Mutating a minibinder against a Micrococcaceae Hpt domain-containing protein

A phenylalanine, set among leucines and charged side chains, marks a mostly helical site on an Hpt domain-containing protein from Micrococcaceae. The binder is a 63-residue miniprotein with two helices. Every structure and binding verdict here is predicted, and none is measured.

Target sequence: MPLVDASILQDLEQELNGSELAVRFAQDYAALWELRYTRLAAAVQSQDRAAALDAIISLKITSKMIGGLRLARLAETLETVIRQGDFGRGQELMERVADHGDRTVEELQVSYIHPEERLGKEPDAPPGC

Starting binder: SELEKEVRFFKLMLNASESLIISFRSLLRDSSSSDESSDIFKQLVKLFNRFVKSVREELKREQ

Each candidate is made from, and compared with, the best design so far, called the reference. The starting binder, which has no reliable pose on the target, is the first reference. Mutations are always in the binder.

1. Problem: E62L replaces an acid in the second helix with leucine. E62 has no dependable contacts yet. What follows? Solution: The mutation is expected to hurt. The candidate also lacks a reliable pose, so contacts cannot say why.

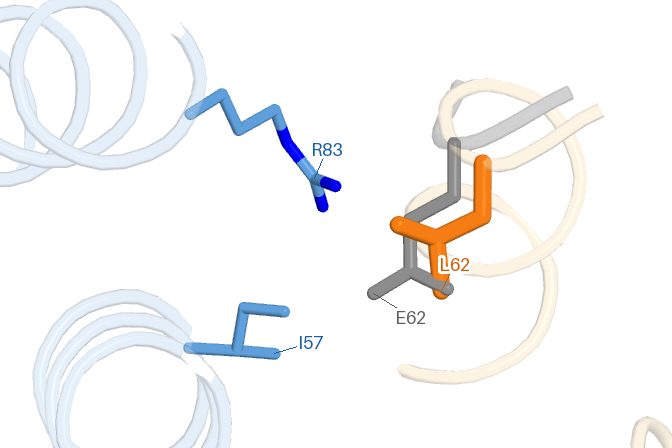
E62L near target I57 and R83, with the old side chain gray, the new one orange and target residues blue. Throughout, dashed lines are the polar contacts of just the one model drawn; the text counts only contacts that most of the models share.

2. Problem: E6R reverses a charge and S19L adds a greasy side chain, at first-helix positions with no established partners. How does the pair fare? Solution: Predicted binding is about the same, and the pose remains uncertain. The reference stands.

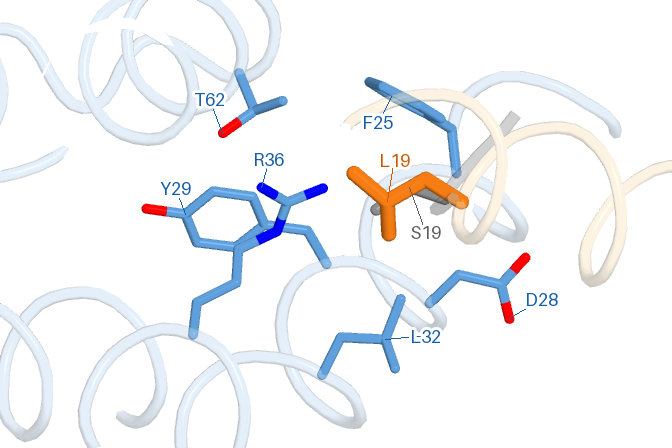
S19L with target F25, D28, Y29 and L32.

3. Problem: N15Q lengthens a first-helix amide by one carbon. N15 has no known partner. Does that matter? Solution: It is expected to help, and the candidate becomes the reference. A credible pose appears, with Q15 resting on target D54 and making a backbone hydrogen bond to target S58. The longer side chain may fit this polar patch better.

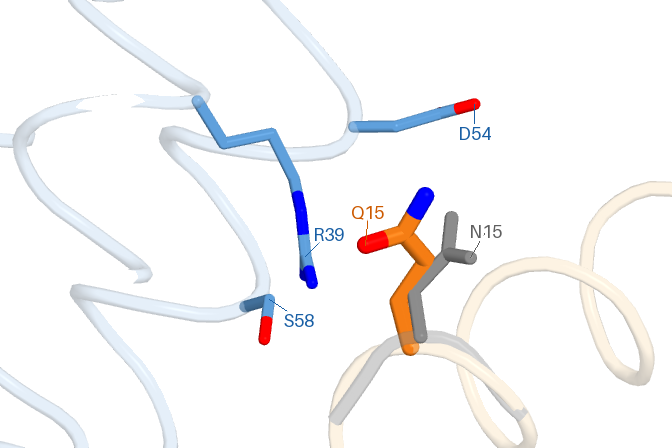
N15Q beside target R39, D54 and S58.

4. Problem: R8V removes a positive charge near target R83. E58L removes an acid that lies against target I57, K60 and I61, forms salt bridges with target K60 and K64, and sits near target E79. What is the net effect? Solution: The pair is expected to hurt badly, and the pose is no longer reliable. Losing the salt bridges may outweigh any relief from like-charge repulsion, though neither mutation is isolated.

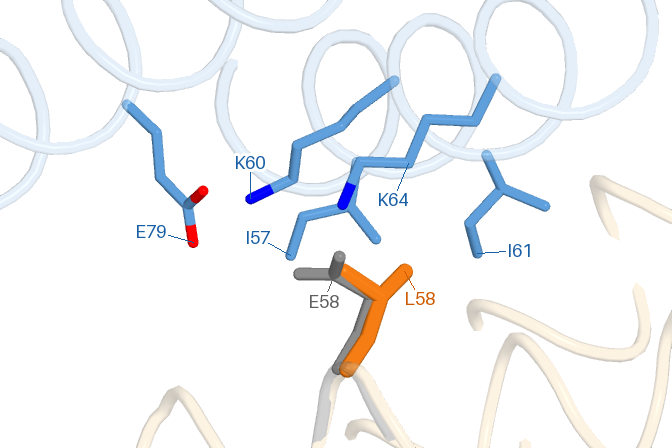
E58L, laid onto the earlier design's pose, with target I57, K60, I61 and K64.

5. Problem: A16Q enlarges a residue that grazes target R36, S58, I61 and T62. L27K puts a charge where leucine meets target L21 and R24. What happens? Solution: Together they are expected to hurt greatly, leaving no trustworthy pose. Glutamine could crowd a tight space, or lysine could be repelled by target R24.

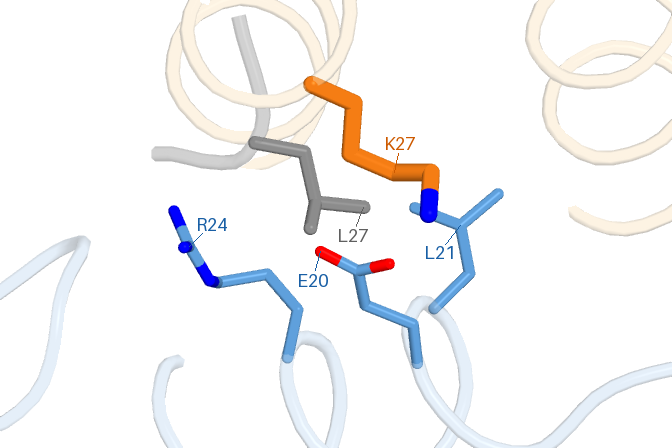
L27K near target E20, L21 and R24.

6. Problem: L27V shortens the leucine on target L21 and R24, while E58K reverses the charge paired with target K60 and K64. How does this compare? Solution: Again the pose becomes uncertain, and the mutations are expected to hurt severely. A lysine facing two lysines is a plausible cause, but L27V may contribute.

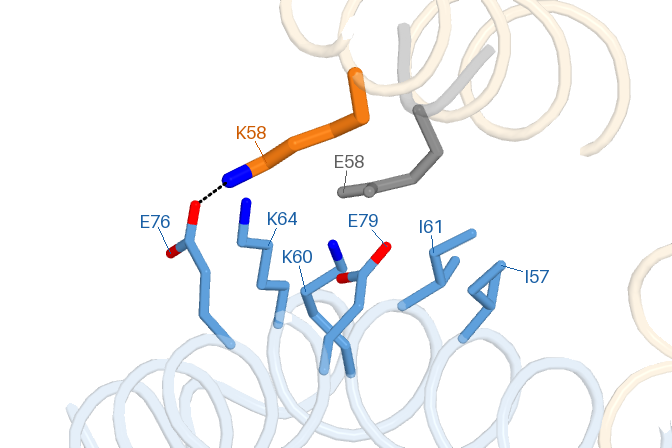
E58K with target K60, K64, E76 and E79.

7. Problem: I22V trims a side chain that brushes target D28 and L32. S23E replaces a serine hydrogen-bonded to target D28 with an acid. Better or worse? Solution: This pair is expected to help greatly, and both mutations enter the reference. E23 lies against target L21 and R24 and forms a salt bridge with the arginine, despite the nearby target D28. V22 only skims that aspartate. Binder A16 and E18 gain bonds to target R36, A16 settles on target S58, and binder L27 leaves target R24. The helix probably seats better, though the credit cannot be divided.

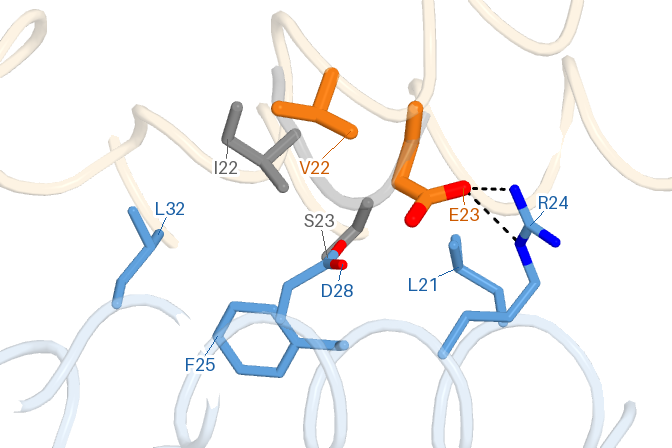
S23E and I22V with target L21, R24, D28 and L32.

8. Problem: L12F enlarges a residue resting on target D54 and I57. A16V adds branching where alanine touches target S58 and makes a backbone hydrogen bond to target R36. What results? Solution: The extra bulk is expected to hurt a great deal, and no reliable pose remains. Both candidates that enlarge A16 fare poorly, suggesting limited room, but each carries a second mutation.

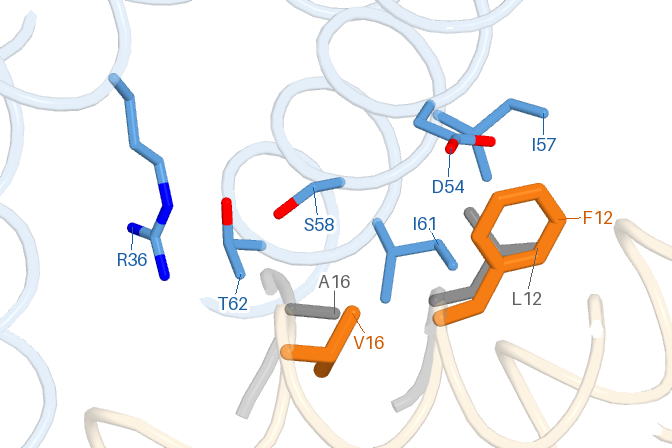
A16V and L12F with target R36, D54, I57 and S58.

9. Problem: F51Y adds a hydroxyl to the second-helix ring that contacts target F25, I61, T62 and M65. R61D reverses a charge near target K60. What is the effect? Solution: The combination is expected to hurt markedly. Y51 keeps only target F25 and M65, and D61 finds no lasting partner. Binder V55 gains target I61, while binder S19 loses target D28. Removing an apparent repulsion brings no new salt bridge.

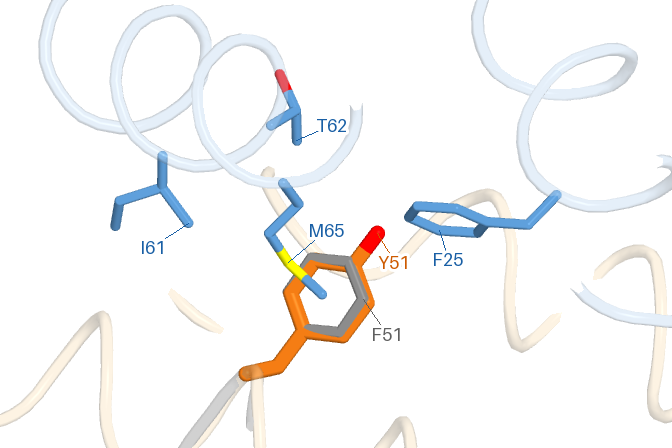
F51Y with target F25, I61, T62 and M65.

10. Problem: F51Y now comes alone, changing the same ring on target F25, I61, T62 and M65. How does it do? Solution: By itself it is expected to help, and it joins the reference. Y51 holds target F25, I61 and M65. Binder R8 and V22 settle on target D54 and D28 respectively, and binder Q43 hydrogen-bonds to the backbone of target L16 as binder K46 leaves that residue. No bond from the hydroxyl is evident, so the gain may come from a subtle repositioning. The comparison points to R61D as the liability in candidate 9.

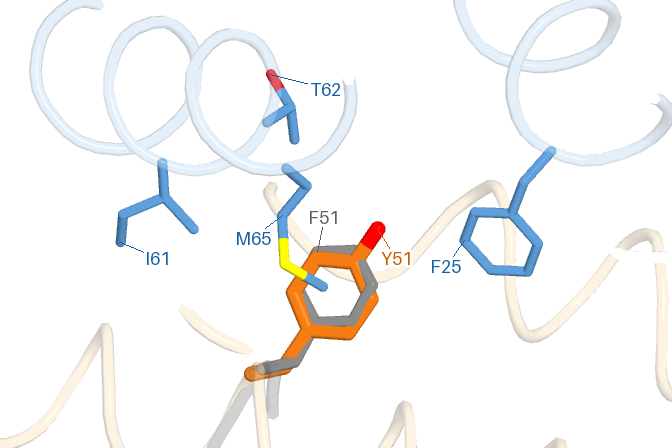
F51Y alone, with target F25, I61, T62 and M65.

11. Problem: S19L replaces the small serine lying against target F25 with leucine. What does this do? Solution: It is expected to hurt sharply. L19 reaches target F25, D28 and L32, but binder A16 and E18 lose their bonds to target R36, and A16 leaves target S58. Leucine may prop the helix away from the surface. Candidate 2 had no settled pose for it to disturb.

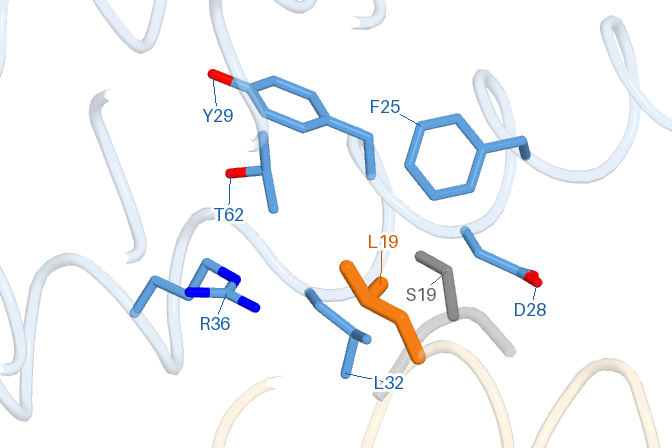
S19L among target F25, D28, L32 and R36.

12. Problem: R8H shortens a residue that touches target D54 and forms a salt bridge with it, close to target R83. What is the outcome? Solution: Histidine is expected to hurt considerably. It hydrogen-bonds to target D54, but the salt bridges from binder positions 8 and 11 both disappear, as do the contacts V22 and Q43 gained in candidate 10. A mostly neutral ring probably cannot replace a long, charged side chain here.

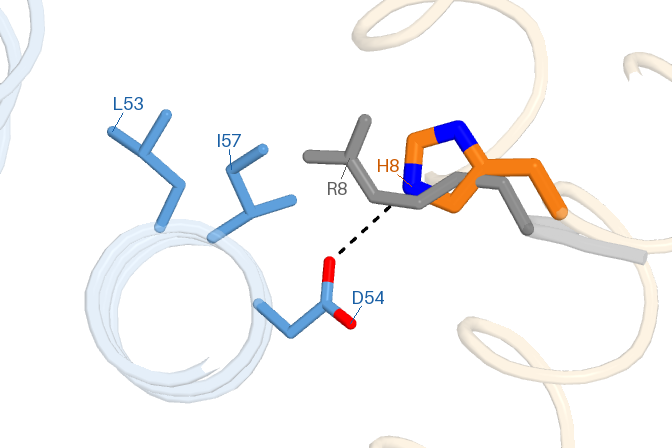
R8H beside target L53, D54 and I57.

13. Problem: V22P puts proline into the first helix, where valine rests on target D28. How does the binder respond? Solution: The change is expected to hurt heavily. P22 still touches target D28 and binder Y51 gains target T62, but binder R8 stops resting on target D54 and binder E18 loses its salt bridge to target R36. Proline lacks a backbone NH and likely distorts the helix.

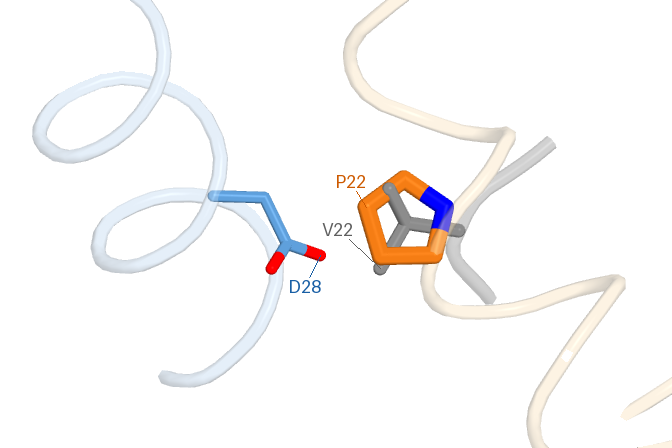
V22P next to target D28.

14. Problem: E23Q neutralizes the acid that touches target L21, pairs with target R24 and lies near target D28. R61Q neutralizes an arginine that sits near target K60 and now pairs with target E79. What follows? Solution: These mutations are expected to hurt substantially, and the pose becomes unreliable. Each removes a salt bridge, and either loss could be responsible.

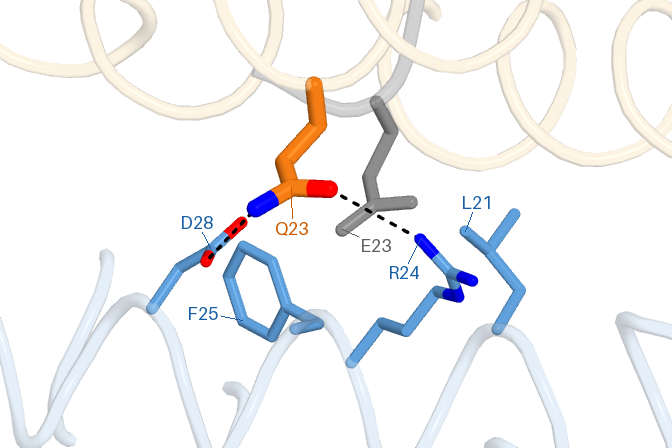
E23Q with target L21, R24, F25 and D28.

15. Problem: K11E reverses the charge of a first-helix lysine that lies against target D54 in a salt bridge. What is the result? Solution: The reversal is expected to hurt strongly. E11 has no stable contact, and binder R8, E18 and S19 lose interactions with target D54, R36 and F25 respectively. Repulsion between the acids probably shifts the helix.

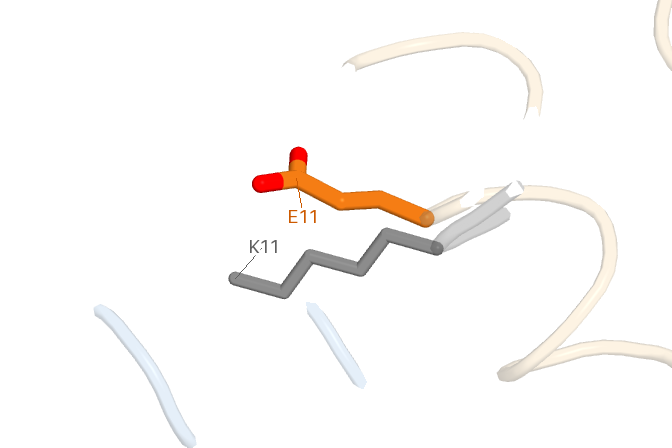
K11E, with the old binder laid onto the new pose and no target residue close enough to draw.

16. Problem: D30A removes an acid from the binder's loop, where it has no consistent target contact. Does it matter? Solution: It is expected to hurt, and by a wide margin. A30 has no consistent contact either, so the interface does not explain the result. The aspartate might help shape the turn between the helices.

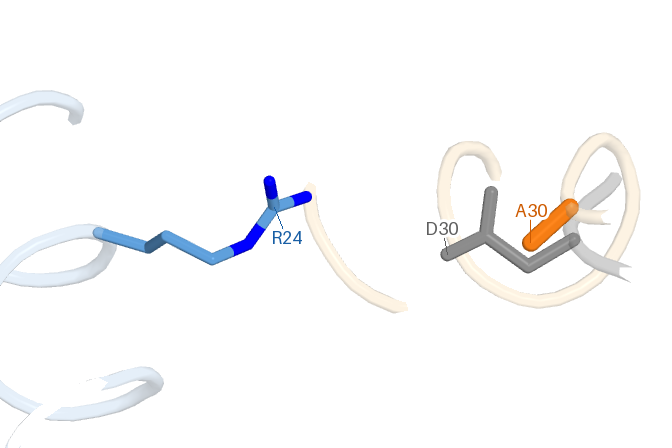
D30A with target R24.

The best design is candidate 10, which carries N15Q, I22V, S23E and F51Y. It is predicted to bind far better than the starting binder, with a confidently modelled interface.

Final binder: SELEKEVRFFKLMLQASESLIVEFRSLLRDSSSSDESSDIFKQLVKLFNRYVKSVREELKREQ

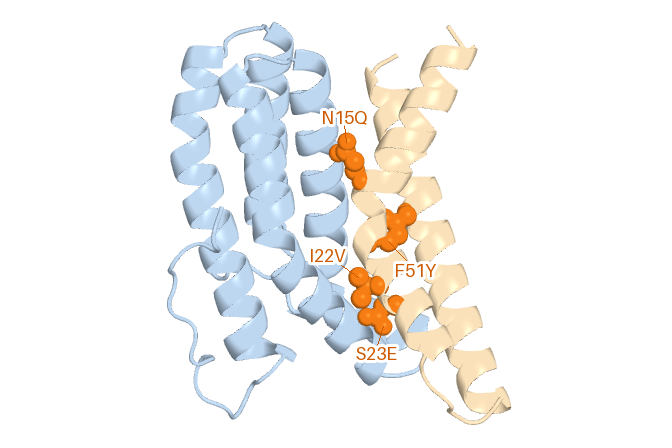
The final complex, with the target pale blue, the binder pale orange and the mutated side chains as orange spheres.

The predictions favor a binder that covers the target's hydrophobic patch and matches the charges around it. Binder Y51, preferred over phenylalanine, sits on target F25, I61 and M65, while nonpolar binder L12, L44, L47 and V55 cover target I57, L21, L16 and I61 respectively. Glutamine at binder position 15 suits the polar area around target S58.

Among the charges, the models favor positive binder R8 and K11 at target D54, and acidic binder E18 at target R36 and R39. Binder E23, E58 and R61 pair with target R24, K60 and E79, although their support comes from double mutations. Binder R50 and E62 add salt bridges to target E15 and R83.

Small side chains appear to suit binder position 19 and probably 16. The predictions disfavor proline at binder position 22, loss of the loop's D30, and giving up a salt bridge to escape a nearby like charge.